Scientist: How does a nanobody grip a site where oily side chains lie among charged ones, across strands, loops and a helical stretch? The target is a DUF4252 domain-containing protein from Prevotellaceae.

Target sequence: MSFFNKPMLMKKILWMLLLLVNFQWVSAQEAQALINEFKTQKSAEYMNVSHAMMGIAALKVKNDNVKALLKQIKTMKILELSECDKNVRKKFIEKAQKLTVKGYEECTRVRDGDDNTLILMKGNDKVINELLVLSNDKNDCTCVLVIGQIDMNSLQGVIDMVKANAD

Starting nanobody, numbered sequentially: QVQLVESGGGLVQPGGSLRLSCAASGFTVSDVMINWYRQVPGQGLEWVTSILASGRIFYADSVKGRFTVSRDNPKSTVSLQMNSLKPEDTGVYYCMAFVARKGIRSHWGQGTQVTVSS

Modelled complex:
């Protein structure tokens, strides 16, 4: 059989399947999966704030605007990598940057020496379903993933709330 | 240091146009989300439009079709073209950026007054 007969067709089909696997791998590398991969790293700290806890926090808040913000959040996942090895932090940052493939858009990015800040969002024209805020500098590496149905009017307030946790 | 300076406000009749400019320094304007807000008399601060680092643009429903935001990266500016202005558009317009130098910080300009009145 020539190189372009059944063996070549099988190689092309395998190559197409490999491309599909790579596409699925990229699609499966979502922000939640990334958090889950790194939360078990040595010296990593992880906190998941549930919708029920958001509801309880909202009852204690006097400011109606902040109360409305909390109701838009289903969960908030906080990952602290500050005490992890530099190689672990670097790998996390590189994987987070790859989330800018289909589905996540860069709101803000800054690279200033060793300092990296990244704000990514996923959603549609009206609603933000996922907001990822990554802040990394010489001493600190913090990632907050906010999951919910956040309108654009509320984005400023959500980012301010996330910044307070990254303190 | 990060600085944002708004300009281009003024007095205009209903149906008129204004073009606001936000001059940015201390960061690369294409790397950050730039936002326009307005302080309307008797009301709180209202979000108007955002342009992401990716270049995607969002508008509040109240301004869709009348306002256009644009970014000029070589000049480090973001502009807000406001057409078909209404008295309800009266307010102080602020640009704001989420700039990350040692954590994420929101940086605000001083604002520029827009008055729509006959």
């Amino acid at each position: 059989m020539s190189f372009f007969n059944k063996p070549m067709l099988m190689k092309k089909i395998l190559w197409m399947l490999l491309l599909l696997v790579n596409f699925q791998w990229v699609s499966a590398q979502e922000a939640q999966a990334l958090i889950n991969e790194f939360k078990t790293q040595k010296s990593a700290e992880y906190m998941n704030v549930s919708h029920a806890m958001m509801g309880i926090a909202a009852l204690k808040v006097k400011n109606d605007n902040v109360k409305a913000l909390l109701k838009q959040i289903k969960t908030m996942k906080i990952l602290e990598l500050s005490e992890c090895d530099k190689n672990v932090r670097k790998k996390f940052i590189e994987k987070a940057q790859k989330l800018t493939v289909k589905g996540y858009e860069e709101c803000t990015r800054v690279r200033d020496g060793d300092d990296n800040t990244l704000i990514l969002m996923k959603g549609n024209d009206k609603v933000i379903n996922e907001l990822l805020v990554l802040s990394n500098d010489k001493n600190d590496c913090t990632c907050v993933l906010v999951i919910g149905q956040i309108d654009m009017n509320s984005l400023q307030g959500v980012i301010d709330m996330v910044k307070a946790n990254a303190d | 240091q990060v600085q944002l300076v708004e300009s281009g406000g003024g007095l205009v009749q209903p149906g008129g146009s204004l073009r606001l400019s936000c001059a940015a320094s201390g960061f690369t304007v294409s790397d950050v989300m730039i936002n326009w807000y307005r302080q309307v008399p008797g009301q709180g601060l209202e979000w108007v439009t955002s342009i992401l680092a990716s270049g995607r643009i969002f508008y509040a429903d109240s301004v869709k079709g009348r306002f256009t935001v644009s970014r000029d990266n070589p000049k480090s500016t973001v502009s807000l073209q406001m057409n078909s202005l209404k008295p309800e558009d009266t307010g102080v317009y602020y640009c704001m950026a989420f700039v990350a130098r040692k954590g994420i910080r929101s940086h605000w300009g001083q604002g520029t007054q827009v008055t729509v009145s006959s």

Colleague: The structures and binding effects are all computed, not measured, and may be mistaken. Each round is compared with the parent, the best design so far.

Scientist: The binder's Ile104, in CDR3, rests on the target's Thr117, Ile119 and Val133. True or false: valine in its place is predicted to favor binding.

Colleague: False; binding looks unaffected, so the parent stays. Valine trades Val133 for Ile159, apparently an even hydrophobic exchange.

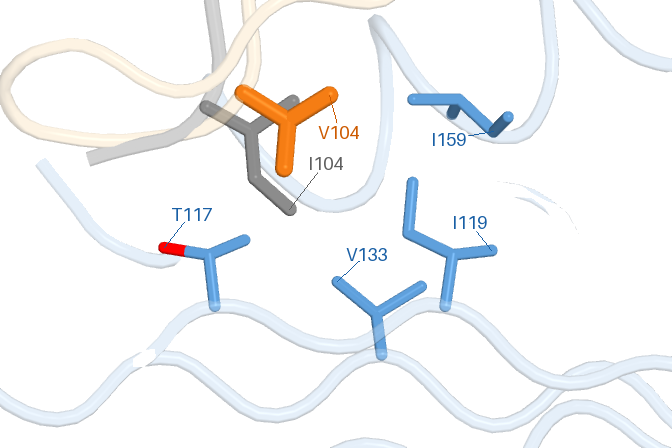
Valine replacing Ile104 near target Thr117, Ile119, Val133 and Ile159, with the old side chain gray, the new orange and the target blue. Here and below, any dashes link polar atoms that lie close in one sampled model; a bond that most other predictions lack is treated as absent in the text.

Scientist: Phe58 in CDR2 contacts the target's Met121, Asp125 and Met152. Phe98 in CDR3 contacts Gln156 and Ile159 and hydrogen-bonds to Thr108 through backbone. Are histidine at 58 and tyrosine at 98 bad news?

Colleague: No, the prediction is neutral, and neither is kept. Histidine loses Asp125, while tyrosine swaps the Thr108 bond for one to Gln156's backbone. Both rings retain most of their packing.

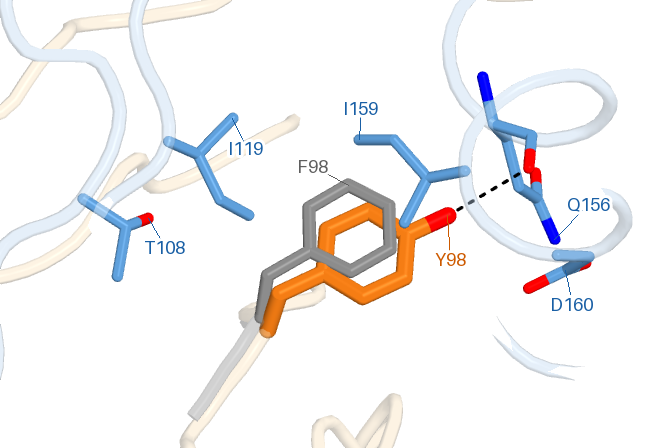
Tyrosine replacing Phe98 near target Thr108, Gln156 and Ile159.

Scientist: I need something at least as good as the parent. Does glycine in place of CDR3's Ala100, which touches target Val110 and Thr117, clear that bar?

Colleague: Yes, it matches the parent in the model, without displacing it. Glycine only grazes Val110, so the methyl probably contributes little.

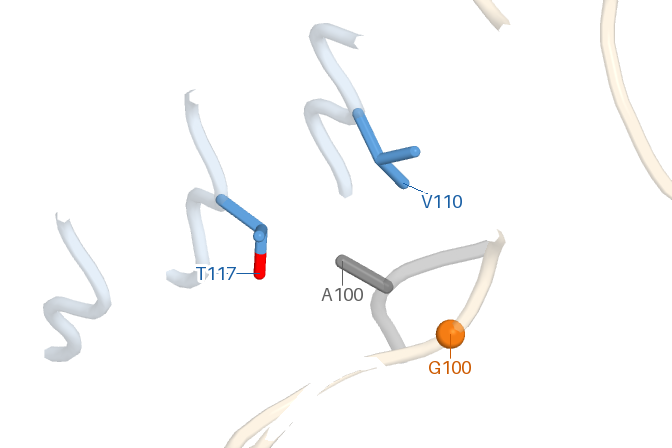
Glycine replacing Ala100 near target Val110 and Thr117.

Scientist: Asp31 in CDR1 meets the target's Arg109 through packing, a backbone bond and a salt bridge. Ser50 in CDR2 brushes Met152. Which binds more tightly, the parent or a variant with tryptophan at 31 and asparagine at 50?

Colleague: The parent is predicted to. Tryptophan keeps the packing and backbone bond but cannot pair charges, a plausible cost. Asparagine makes only faint contact, though it may share the blame.

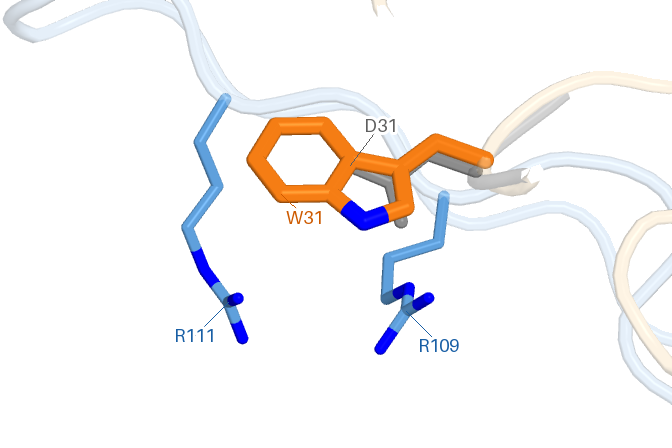
Tryptophan replacing Asp31 near target Arg109 and Arg111.

Scientist: Phe98 lies against Gln156 and Ile159, and CDR3's Gly103 skims the target's Ser135. True or false: isoleucine at 98 with tyrosine at 103 would favor binding.

Colleague: True, by prediction, and this becomes the parent. Isoleucine touches its neighbors only lightly, tyrosine reaches the target's Asp167, and Asp31 shifts its salt bridge to Arg111. The added tyrosine contact may help, but neither mutation is isolated.

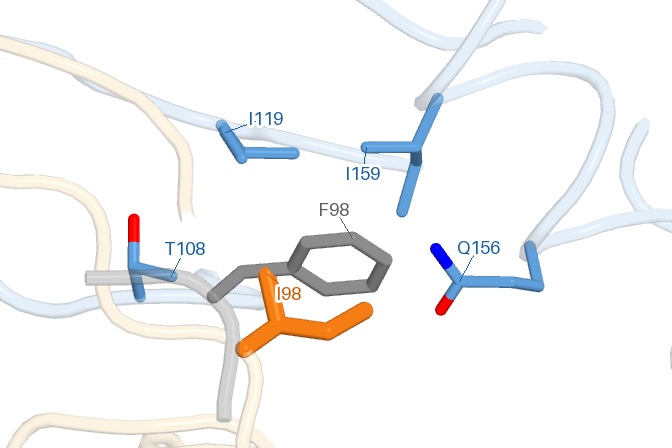
Isoleucine replacing Phe98 near target Thr108, Ile119, Gln156 and Ile159.

Scientist: In CDR2, Ala53 nestles against target Thr108 and Arg109 and bonds to Cys107's backbone, while Ser54 hydrogen-bonds to Glu105 and Glu106. Are glycine at 53 and arginine at 54 bad news?

Colleague: Yes, predicted binding suffers badly. Arginine gains a salt bridge to Glu106 but loses serine's bonds, and glycine keeps only Cys107. The binder's Ser30 and Asp31 also lose contacts with Arg109. A close fit to this strand seems to outweigh an extra charge pair.

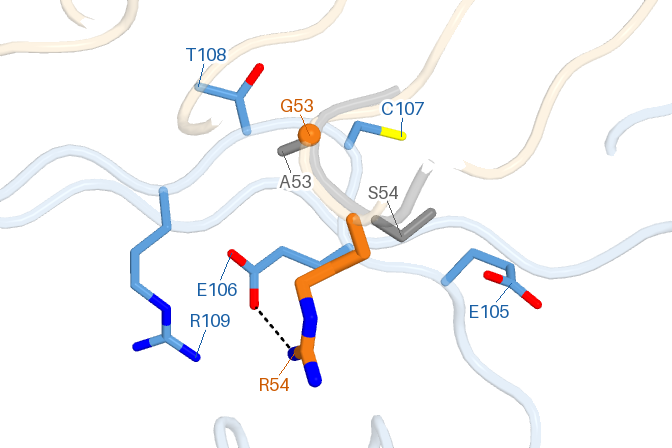
Glycine replacing Ala53 and arginine replacing Ser54 beside target Glu105 through Arg109.

Scientist: CDR2's Arg56 forms salt bridges with target Glu105 and Asp125, and Ile98 sits loosely by Gln156 and Ile159. Does phenylalanine at 56 with tyrosine at 98 at least equal the parent?

Colleague: No, it is predicted to fall far short. Phenylalanine touches Glu105 without countering its charge, and tyrosine leans on Gln156 and Ile159. Losing a cation beside two acids may hurt, but so might the ring at 98.

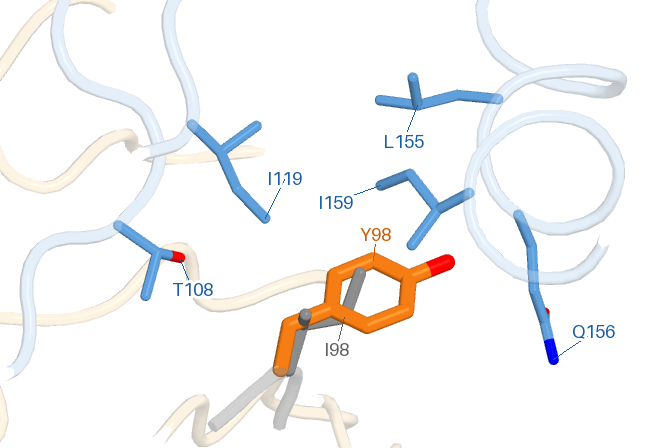
Tyrosine replacing Ile98 near target Thr108, Gln156 and Ile159.

Scientist: Ala53 fits against Thr108 and Arg109, and Ile98 grazes Ile159. Compare glutamine at 53 plus leucine at 98 with the parent: which holds tighter?

Colleague: The parent, by a wide computed margin. Leucine contacts Ile159 and gains a backbone bond to Thr108, but glutamine retains only Cys107. CDR1 again loosens from Arg109, suggesting alanine's size suits this spot.

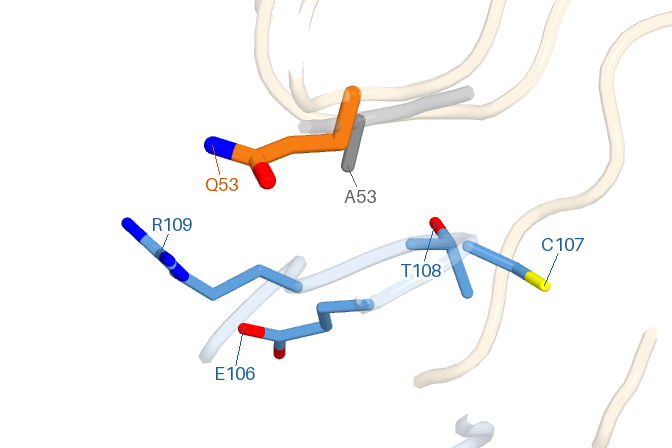
Glutamine replacing Ala53 beside target Glu106 through Arg109.

Scientist: Starting from those same contacts, true or false: glycine in place of Ala53 and proline in place of Ile98 would favor binding.

Colleague: False; they are expected to disfavor it. Proline meets Ile119 and Ile159, and glycine bonds to the backbone of Glu106 and Cys107. Alanine's packing on Thr108 and Arg109 disappears, which may be the cost.

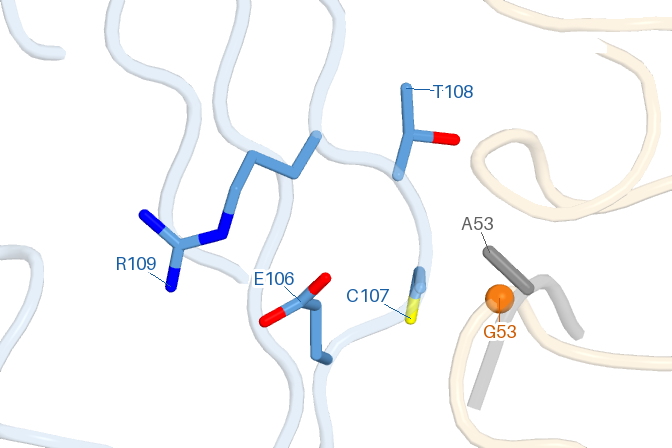
Glycine replacing Ala53 beside target Glu106 through Arg109.

Scientist: Tyr103 rests on Asp167, and CDR3's Ser106 hydrogen-bonds to the target's Gln156. Are phenylalanine at 103 and arginine at 106 bad news?

Colleague: Yes, modelled binding drops. Phenylalanine, lacking the hydroxyl, finds no stable partner. Arginine pairs with Asp160 but gives up Gln156, and the binder's Arg105 sits near the like-charged Lys163. Any of these could contribute.

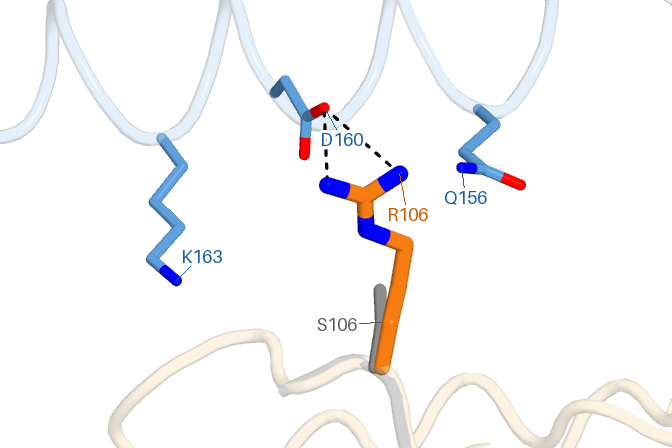
Arginine replacing Ser106 near target Gln156, Asp160 and Lys163.

Scientist: Ala53 still contacts Thr108 and Arg109, and Tyr103 contacts Asp167. Would glutamine at 53 with asparagine at 103 keep up with the parent?

Colleague: No, the prediction puts it far behind. Glutamine lies along Glu106 and Cys107 instead, and asparagine scarcely reaches Asp167. As with every replacement of Ala53, CDR1 loses Arg109 contacts, a likely shared cause.

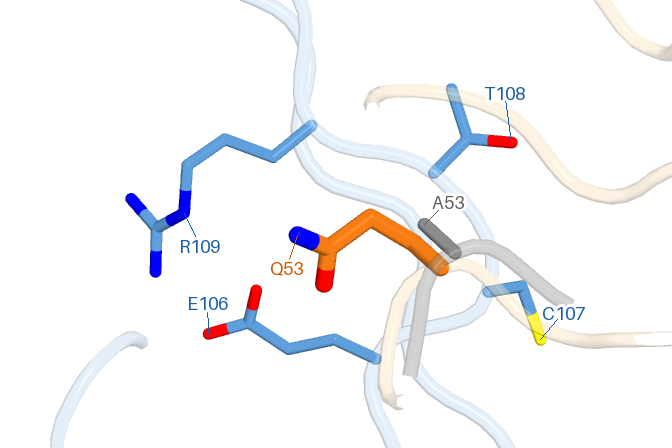
Glutamine replacing Ala53 beside target Glu106 through Arg109.

Scientist: Arg56 has its salt bridges to Glu105 and Asp125. Which binds more tightly, the parent or a variant with only lysine in its place?

Colleague: The lysine variant, in the model, and it becomes the parent. Lysine touches Glu105 but makes neither bridge, so its own contacts don't explain the gain. Elsewhere, the binder's Tyr37 bonds to Met152's backbone and Asp31 returns to Arg109, perhaps reflecting a resettled interface.

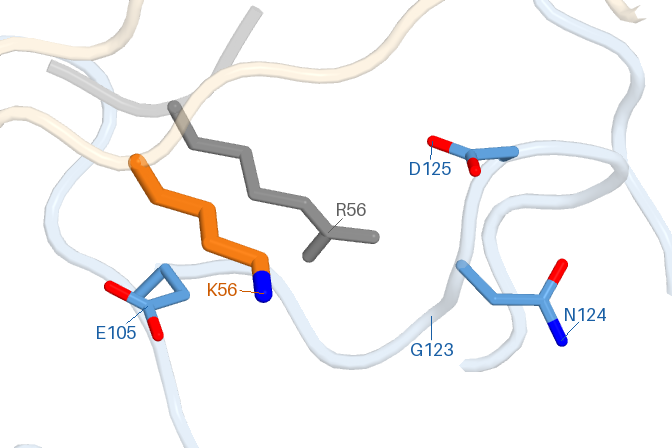
Lysine replacing Arg56 near target Glu105 and Asp125.

Scientist: Ile98 now contacts Leu155 and Ile159, with a backbone bond to Thr108. CDR3's Arg101 skims Val110 and Thr117. True or false: tyrosine at 98 with isoleucine at 101 would favor binding.

Colleague: False; predicted binding falls sharply. Tyrosine abandons Thr108 and Leu155 for Gln156, and isoleucine puts an oily group against the target's Asp112. Tyrosine seemed tolerated earlier in place of phenylalanine, so the ring alone may not be responsible.

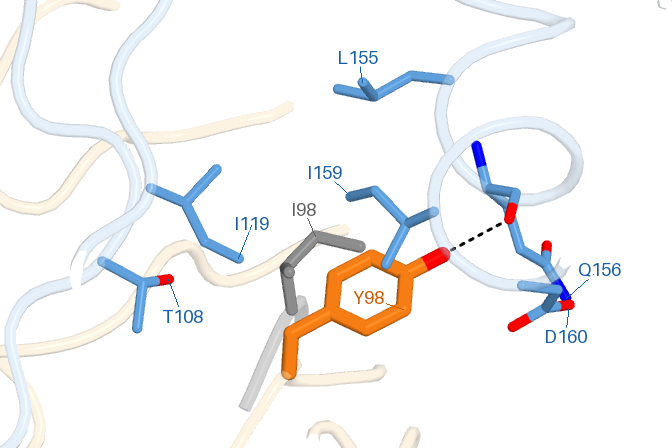
Tyrosine replacing Ile98 near target Thr108, Leu155, Gln156 and Ile159.

Scientist: Ser50 brushes Met152, and CDR3's Arg105 sits near the target's positive Lys163. Are leucine at 50 and serine at 105 bad news?

Colleague: No, the computed effect is neutral, and the parent stays. Leucine only grazes Leu155, and serine Lys163. Removing the like charge brings no evident net benefit.

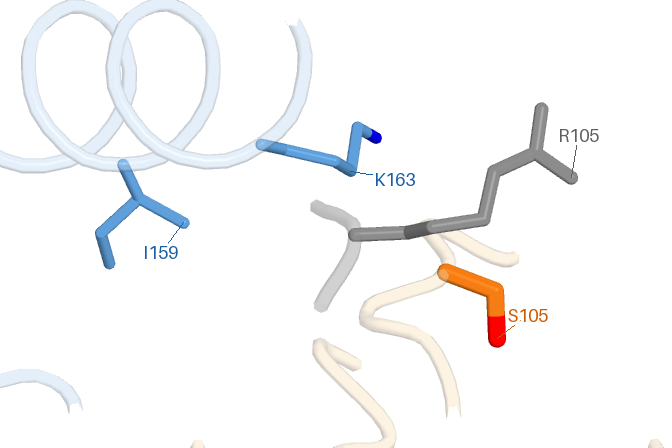
Serine replacing Arg105 near target Ile159 and Lys163.

Scientist: CDR1's Met33 contacts target Cys107 and Leu155, with backbone bonds to Cys107 and Thr108. Phe58 touches Met121, Asn124 and Asp125. Does tryptophan at 33 with leucine at 58 meet the parent's standard?

Colleague: Yes, and it is predicted to surpass it, so both are kept. Tryptophan preserves methionine's contacts and adds Ile119, Ile128 and Leu131, while leucine retains only Asp125. The large ring probably fills a hydrophobic hollow, although the two mutations aren't separated.

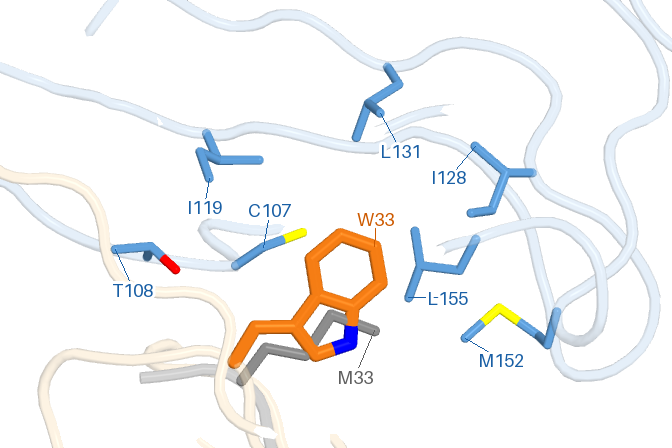
Tryptophan replacing Met33 near target Cys107, Ile119, Ile128, Leu131 and Leu155.

Scientist: Which design is best overall?

Colleague: That one, carrying Trp33, Lys56, Leu58, Ile98 and Tyr103. It is predicted to bind far better than the start, with a confidently modelled interface.

Final sequence: QVQLVESGGGLVQPGGSLRLSCAASGFTVSDVWINWYRQVPGQGLEWVTSILASGKILYADSVKGRFTVSRDNPKSTVSLQMNSLKPEDTGVYYCMAIVARKYIRSHWGQGTQVTVSS

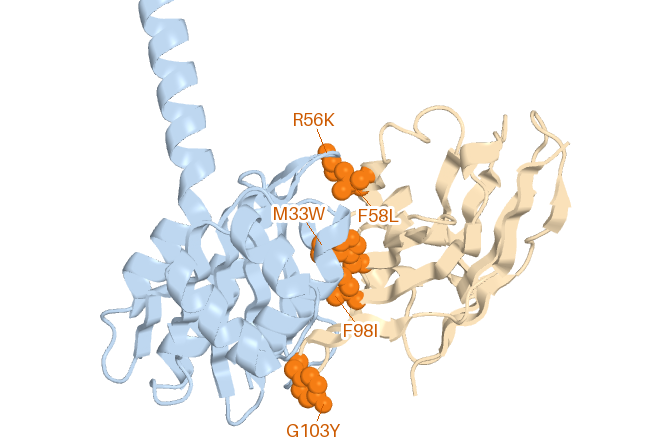
The final complex, with the target pale blue, the binder pale orange and side chains that differ from the start as orange spheres.

Scientist: So what does this target want?

Colleague: The predictions favor backbone pairing along the target's Glu106 to Arg109, through binder positions 31, 33, 53 and 54, with aspartate at 31 facing the arginines, alanine at 53 and serine at 54. They favor a large hydrophobic ring at 33, and aliphatic side chains at 98 and 104 near Ile159. Lysine beats arginine at 56. Tyrosine at 103 accompanies a gain, though it has no clear contact in the final model.

They argue against shrinking or enlarging Ala53, trading serine's hydrogen bonds at 54 or 106 for arginine salt bridges, and placing oily side chains beside the target's acids at binder positions 56 or 101. Those cautions come from paired mutations, so each remains an inference.